Engineer: The site on this target sets acidic and basic side chains beside exposed hydrophobic ones, so a binder faces both charged and oily surface. It belongs to the N-terminal cyclin domain of cdc13, a G2/mitotic-specific cyclin of Schizosaccharomyces pombe.

The target is: DIFEYLNELEIETMPSPTYMDRQKELAWKMRGILTDWLIEVHSRFRLLPETLFLAVNIIDRFLSLRVCSLNKLQLVGIAALFIASKYEEVMCPSVQNFVYMADGGYDEEEILQAERYILRVLEFNLA

The starting antibody Fv is: VH: QVQLVQSGAEVKKPGASVKVSCKASGYTFTDHIMEWVRQAPRQGLEWMGEIFLFTGDARLNQKFKDRVTMTRDTSTSTVYMELSSLRSEDTAVYYCARIGIGWALDYWGQGTLVTVSS VL: DIVMTQTPLSLSVTPGQPASISCRSSQSLLRFTGINRLYWYLHKPGQPPQLLIYEASNRYSGVPDRFSGSGSGTDFTLKISRVEAEDVGVYYCMQGFEAPYTFGGGTKVEIK

Co-folded model of the target and the binder:
């Protein structure tokens, strides 16, 4: 049945609503801290609302598919926002802008590697 | 070492304009947001606005929106704040300050006294 | 605009004694994410302001551990467990919750 197939594809691309239960080091509080940072970046960099929504969606979808350590959560957030900015913004801020505002825990190459990994995880699960 | 060095004190008449400069060193200039804060005599601190140094986009306190302009020159790592149509109540020390950890103002310039008098 | 009210307006403190400064906001500074957008600065004579505490309770790098921040929502406190001579100046709280960002009126701390 074609309608059942289309509904199944829709479900496969949605973030799991309970993904935090499967995370070993993360809790909703830690996502909250990251989200606060993303909201402030959106406001101060004057990013589009679409960029923020896409970034949060990317983060939630990735965390639904992979276990993430606490010390990598910010990297996931930075990379997701960079991905979202490249897709939604006419003038995308540099990855270094995000790194310095997040107190520089990761270099540019680490963020680019995280970007590639996140895209691979999300694309493989879409195919 | 992070430094913010501002231009010298200015004396202006009502109705004039003033342009205060803030030269940054010791870090990558365009990676940060710069804010401007002023303090009038016997008063507290007042936020005037901020500028995202990568794009040059500014976000201004509505109180000053029509009178304040914030710009930067990336080749000299310098931020400018221009306040027009000066009034006596604009007499204040004007500070530039950099956004850092937790969106706090982690480094401040030395301040620029602007005196508006007839 | 969010109004920030500091008390007391001034403190005269014997060296080595504690000091406590209160800051109250006209609306909650607590983001739904659990972060309080509240900051403390010290303005010493002849110097620009300096950052002490960010997000209500985090000490900035290099700030002595005798300084602590606490509180949430609308009521915040800066404590100095043992006041020293170099702590003299005017202390300001600041909200970073919504523009225009606003400061308290200041609390002058002096040594007796």
């Amino acid at each position: 049945d074609i309608f059942e197939y289309l509904n199944e594809l829709e479900i496969e691309t949605m973030p799991s609503p309970t993904y935090m239960d499967r995370q070993k080091e993360l809790a909703w509080k830690m996502r909250g801290i990251l989200t606060d940072w993303l909201i402030e970046v959106h406001s101060r960099f004057r990013l589009l609302p679409e960029t923020l929504f896409l970034a949060v969606n990317i983060i939630d979808r990735f965390l639904s598919l992979r276990v993430c350590s606490l010390n990598k959560l910010q990297l996931v957030g930075i990379a997701a926002l960079f991905i979202a900015s490249k897709y939604e913004e006419v003038m995308c801020p540099s990855v270094q802008n995000f790194v310095y505002m997040a107190d520089g825990g990761y270099d540019e190459e680490e963020i680019l590697q995280a970007e590639r990994y996140i895209l691979r995880v999300l694309e493989f699960n879409l195919a | 070492q992070v430094q913010l060095v501002q231009s010298g004190a200015e004396v202006k008449k009502p109705g004039a304009s003033v342009k205060v400069s803030c030269k940054a060193s010791g870090y990558t200039f365009t990676d940060h947001i710069m804010e401007w804060v002023r303090q009038a005599p016997r008063q507290g601190l007042e936020w005037m606005g901020e500028i995202f140094l990568f794009t040059g986009d500014a976000r201004l306190n509505q109180k000053f929106k029509d009178r304040v302009t914030m710009t930067r020159d990336t080749s000299t790592s310098t931020v400018y704040m221009e306040l027009s149509s000066l009034r006596s109540e604009d007499t204040a020390v004007y500070y530039c300050a950099r956004i850092g950890i937790g969106w706090a103002l982690d480094y401040w310039g030395q301040g620029t006294l602007v005196t508006v008098s007839s | 605009d969010i109004v920030m009210t500091q008390t007391p307006l001034s403190l005269s403190v014997t060296p080595g004694q504690p000091a406590s400064i209160s800051c109250r906001s006209s609306q909650s500074l607590l983001r739904f994410t659990g972060i309080n957008r509240l900051y403390w600065y010290l303005h010493k004579p002849g110097q620009p302001p300096q950052l002490l505490i960010y997000e209500a309770s985090n000490r900035y790098s290099g700030v002595p551990d005798r300084f602590s921040g606490s509180g949430s929502g609308t009521d915040f406190t800066l404590k100095i467990s043992r006041v020293e001579a170099e702590d003299v100046g005017v202390y300001y709280c600041m909200q970073g919750f919504e523009a225009p960002y606003t400061f308290g009126g200041g609390t002058k701390v002096e040594i007796k």

Analyst: All structures and binding effects here come from computation, not experiment. HC and LC mark the binder's heavy and light chains, and residues without a chain label are the target's. Numbering runs sequentially along each chain.

Engineer: What does HC E50→W do?

Analyst: It is predicted to impair binding. This CDR-H2 glutamate forms a salt bridge with R44, which a bulky, neutral indole cannot reproduce. That may explain the result, though the new pose is too uncertain to interpret.

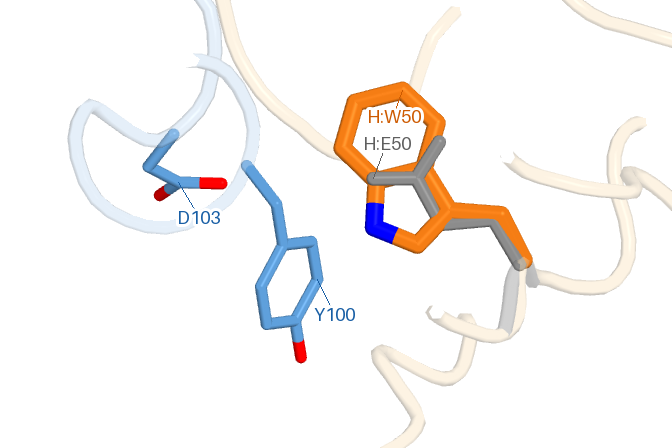
HC E50→W with target Y100 and D103, the old binder overlaid on the new pose, shows the old side chain gray, the new orange and target residues blue. Only one of the repeated predictions is pictured each time, with dashes for its possible hydrogen bonds; the description keeps to bonds found in a majority of the models.

Engineer: And HC D31→T + HC W103→N + LC R37→Y?

Analyst: Predicted affinity decreases. Originally, HC W103 in CDR-H3 rests against R44 and M101, HC D31 grazes the region around N97, and LC R37 grazes E40. The design has no reliable pose, and no single edit can be blamed. The start remains the parent sequence.

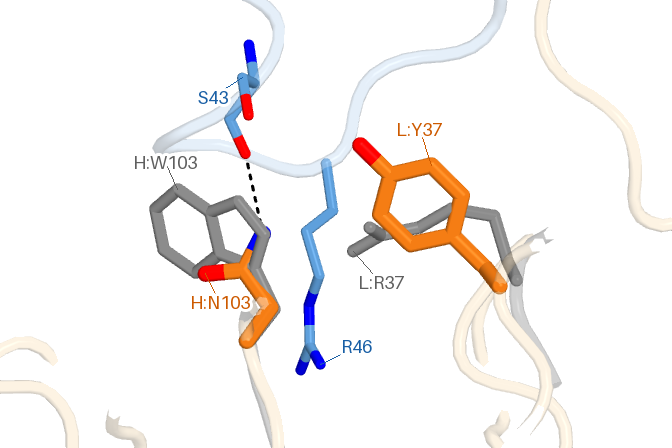
HC W103→N + LC R37→Y with target S43 and R46, the old binder overlaid on the new pose.

Engineer: How about HC I33→N + HC I101→K + LC F32→L?

Analyst: A predicted gain, making this the parent sequence. In CDR-H1, HC N33 trades packing against R44 and F45 for a hydrogen bond to the R44 backbone. LC L32 in CDR-L1 meets I33 and D36, with a backbone hydrogen bond to D36, where phenylalanine had no lasting contact. HC K101 only brushes D103. Their separate contributions are unknown.

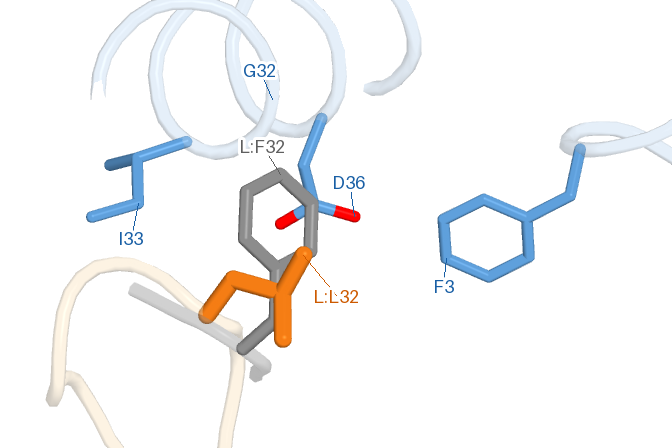
LC F32→L with target F3, G32, I33 and D36, the old binder overlaid on the new pose.

Engineer: What comes of HC N33→Q + HC E50→Y + HC I99→E?

Analyst: Predicted affinity is about level, so the parent sequence stays. HC Q33 keeps the backbone bond, and HC Y50 bonds to the backbone of S43 and R44. R44 loses its salt bridges with HC E35 and HC E50 but gains one with HC E99, which may partly compensate.

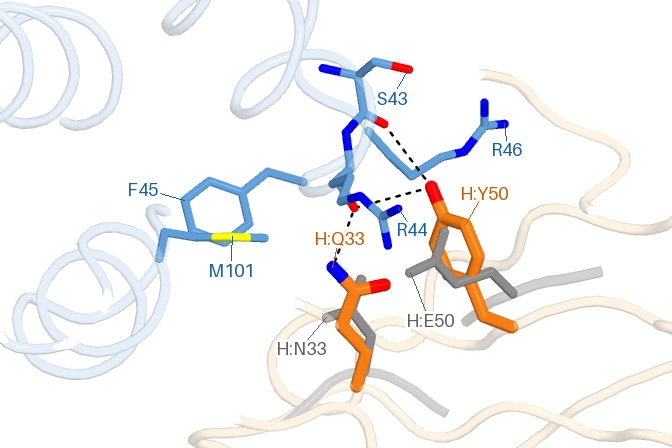
HC E50→Y + HC N33→Q with target S43, R44, F45, R46 and M101.

Engineer: And HC T55→N?

Analyst: It is expected to enhance affinity and is kept. Both side chains lie against M91 from CDR-H2, so the contacts do not explain the difference.

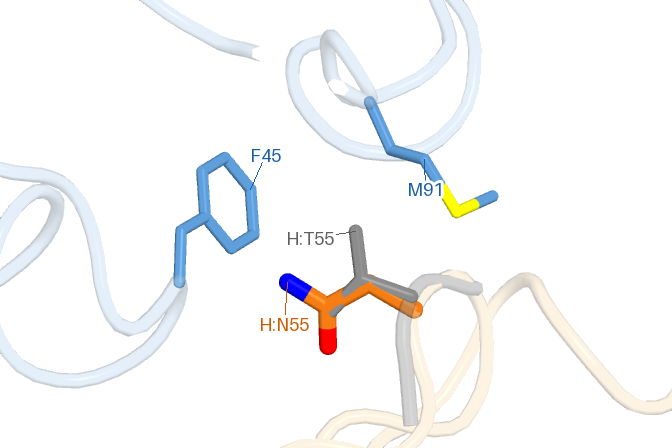
HC T55→N with target F45 and M91.

Engineer: How does HC W103→H fare?

Analyst: Little change is predicted, and it is not kept. Tryptophan covers E40, V41, R44 and M101 and hydrogen-bonds to the M101 backbone. With histidine the pose shifts, and the smaller ring meets Y100 and D103, bonding to the Y100 backbone. New hydrogen bonds to S94 and Y100 elsewhere may offset interactions lost at R44.

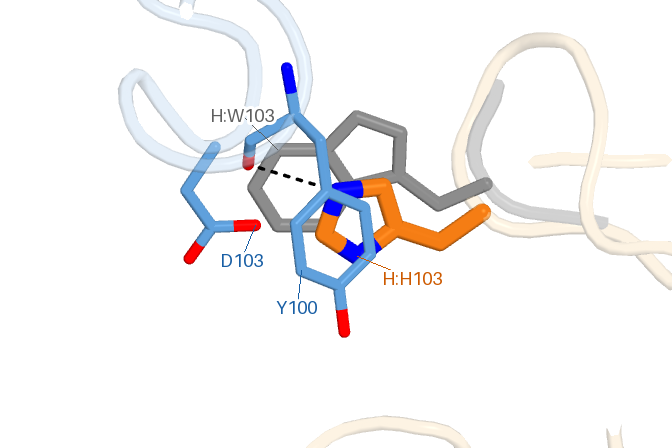
HC W103→H with target Y100 and D103, the old binder overlaid on the new pose.

Engineer: What about LC R37→Y alone?

Analyst: A large predicted loss. In the parent sequence this CDR-L1 arginine forms a salt bridge with E40. Tyrosine yields no dependable pose, suggesting that the positive charge matters here.

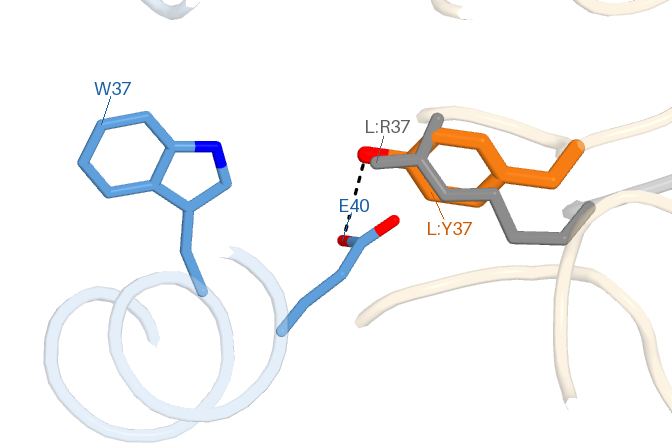
LC R37→Y with target W37 and E40.

Engineer: And HC F52→L?

Analyst: Predicted affinity increases, and the edit carries forward. Phenylalanine touches F45, P93 and N97, whereas leucine sits against F45 and R46. Neighbouring HC F54 now reaches F45, so a smaller residue may let CDR-H2 settle better, although hydrogen bonds to R44, S43 and D36 disappear.

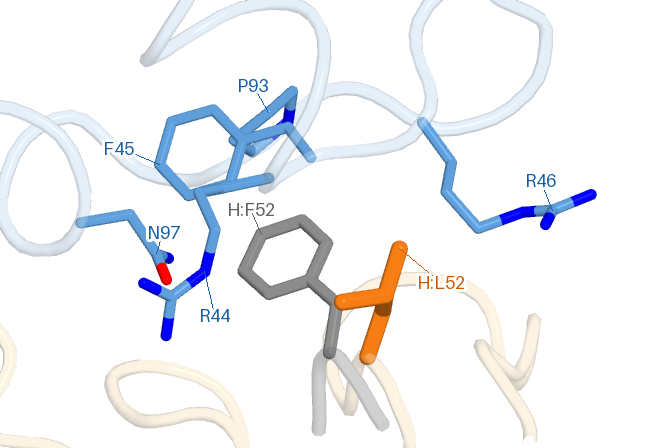
HC F52→L with target R44, F45, R46, P93 and N97.

Engineer: What does HC I99→Q do?

Analyst: Predicted binding hardly moves, so isoleucine stays. It only skims R44, and glutamine skims R44 and M101, consistent with neither contributing much.

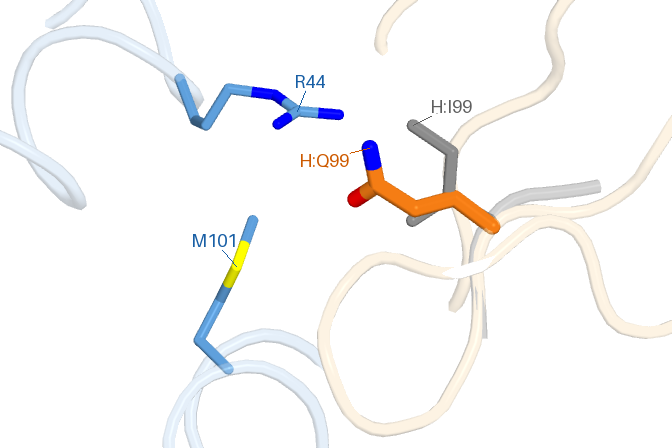
HC I99→Q with target R44 and M101.

Engineer: And HC W103→F?

Analyst: It is expected to reduce affinity sharply, and no trustworthy pose emerges. Phenylalanine lacks the ring NH that tryptophan can offer the M101 backbone. Histidine, which is tolerated, also has one, so aromatic character alone seems insufficient.

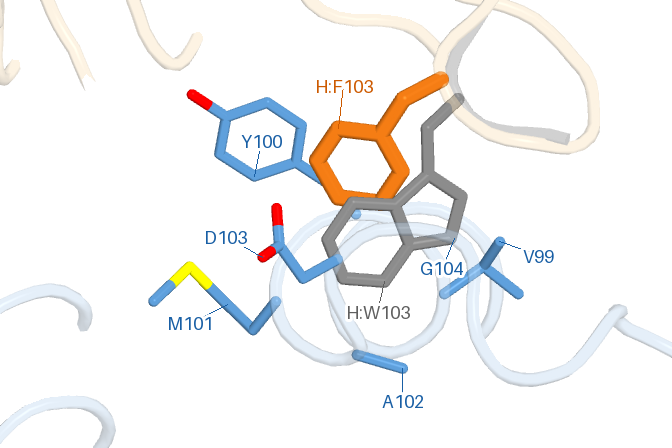
HC W103→F with target residues V99 through G104, the old binder overlaid on the new pose.

Engineer: How about HC D31→L + HC G102→K + LC R31→N?

Analyst: Predicted affinity decreases steeply. The edits remove the HC D31 side chain that bonds to S94, add bulk near Y100 and D103, and take away the LC R31 salt bridges with D36 and E40. Losing those bridges is a plausible cause, but that edit is not isolated and the new pose is uncertain.

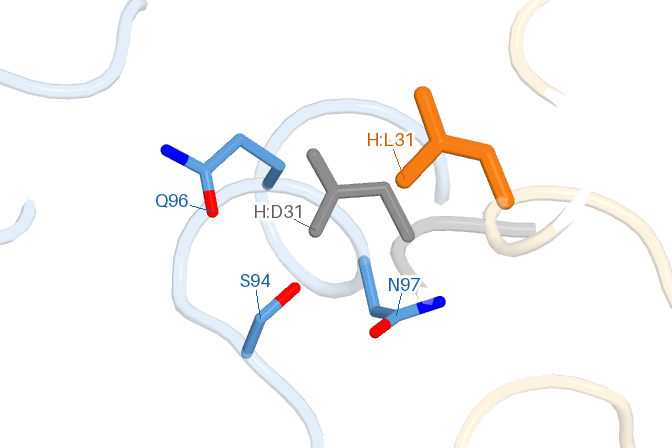
HC D31→L with target S94, Q96 and N97.

Engineer: What of HC H32→Y + HC D57→Q + HC I99→T?

Analyst: This design is predicted to impair binding greatly. HC Y32 adds a hydrogen bond to Y100, and HC T99 stays marginal to R44. HC Q57 still touches R46 but loses the salt bridge, while HC W103 loses its bond to M101. Those losses may outweigh the additions.

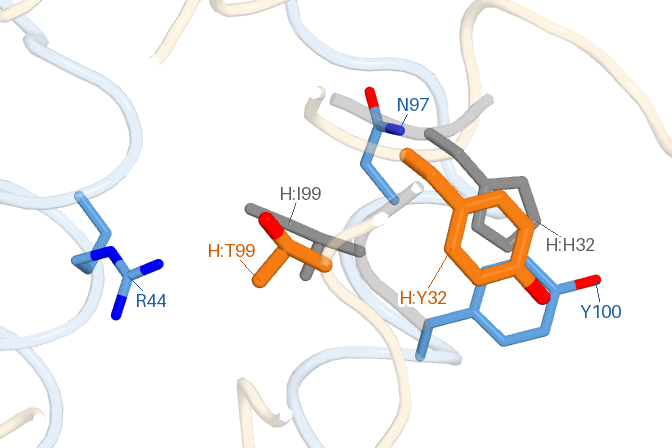
HC H32→Y + HC I99→T with target R44, N97 and Y100.

Engineer: And HC T30→N + HC D31→L + HC G102→F?

Analyst: Expected affinity is essentially unchanged, and the parent sequence stands. HC N30 retains a backbone bond to N97. HC L31 gives up the S94 bond and lies against Q96, N97 and Y100, while HC F102 engages D103. Added packing may balance the loss of the R44 salt bridges with HC E35 and HC E50.

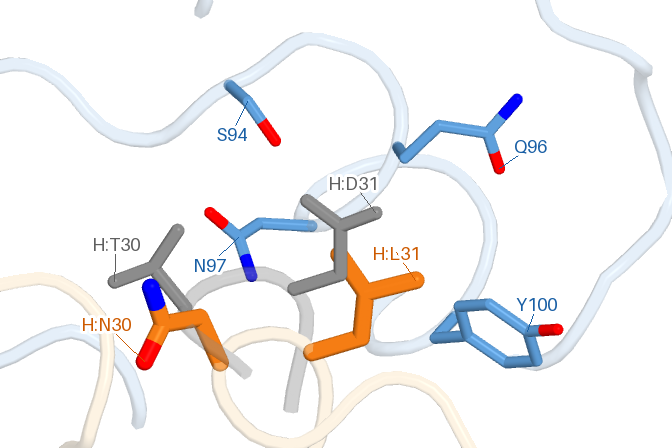
HC D31→L + HC T30→N with target S94, Q96, N97 and Y100.

Engineer: How does HC L52→V fare?

Analyst: It is predicted to improve binding and joins the parent sequence. Valine keeps contact with F45 and R46, HC F54 extends to L47 and N97, and HC N33 regains its bond to the R44 backbone, though HC N55 leaves M91. Less bulk probably gives the neighbours room.

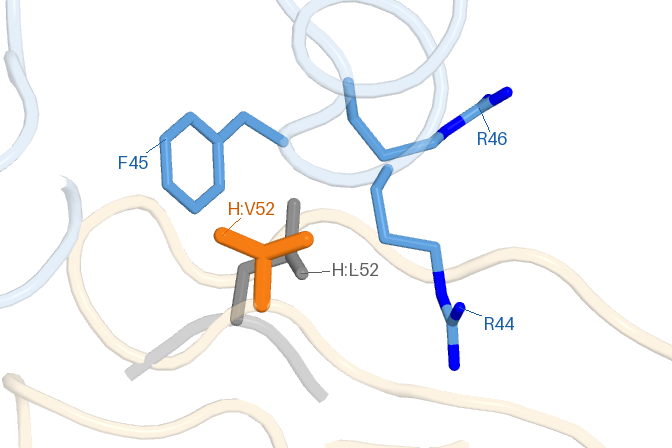
HC L52→V with target R44, F45 and R46.

Engineer: And HC F54→L + HC W103→M + LC L32→H?

Analyst: The predicted loss is large. HC L54 retains M91, C92 and P93 but no longer reaches F45, L47 or N97. HC M103 loses V41 and the M101 backbone bond. LC H32 adds a hydrogen bond to D36, apparently too little to replace the two aromatic rings.

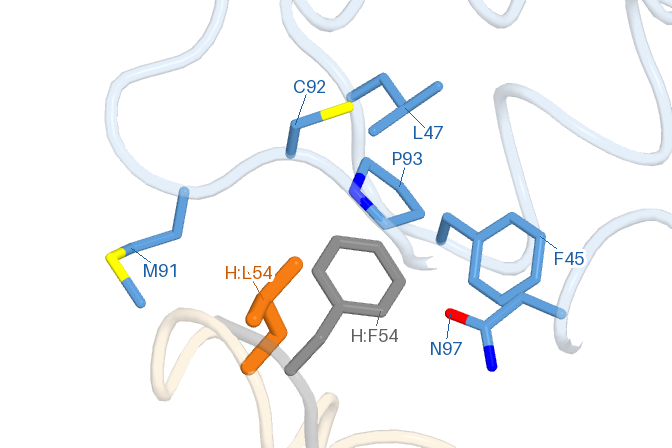
HC F54→L with target F45, L47, M91, C92, P93 and N97.

Engineer: Which design ranks highest overall?

Analyst: The one carrying HC I33→N + HC F52→V + HC T55→N + HC I101→K + LC F32→L, a large predicted gain over the start.

Its sequence is: VH: QVQLVQSGAEVKKPGASVKVSCKASGYTFTDHNMEWVRQAPRQGLEWMGEIVLFNGDARLNQKFKDRVTMTRDTSTSTVYMELSSLRSEDTAVYYCARIGKGWALDYWGQGTLVTVSS VL: DIVMTQTPLSLSVTPGQPASISCRSSQSLLRLTGINRLYWYLHKPGQPPQLLIYEASNRYSGVPDRFSGSGSGTDFTLKISRVEAEDVGVYYCMQGFEAPYTFGGGTKVEIK

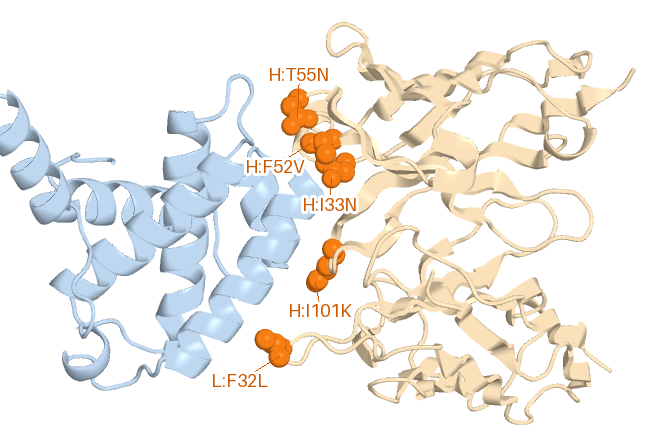
The whole final complex, with the target pale blue, the binder pale orange and side chains that differ from the start as orange spheres.

Engineer: What does this target want from a binder?

Analyst: The predictions favor two aromatic anchors: HC F54 across the patch around F45 and P93, and HC W103 against V41, R44 and M101, with its hydrogen bond donor. Complementary charges surround them, with HC E35 and HC E50 facing R44, HC D57 facing R46, and LC R31 and LC R37 facing the acidic patch of D36 and E40.

They also favor a small hydrophobic residue at HC 52 and asparagine at HC 55, while HC N33, HC K101 and LC L32 are supported only as a group. They argue against tryptophan at HC 50, phenylalanine at HC 103, tyrosine at LC 37 and shrinking both anchors together. Salt bridges appear expendable only in some designs, where new contacts form in their place.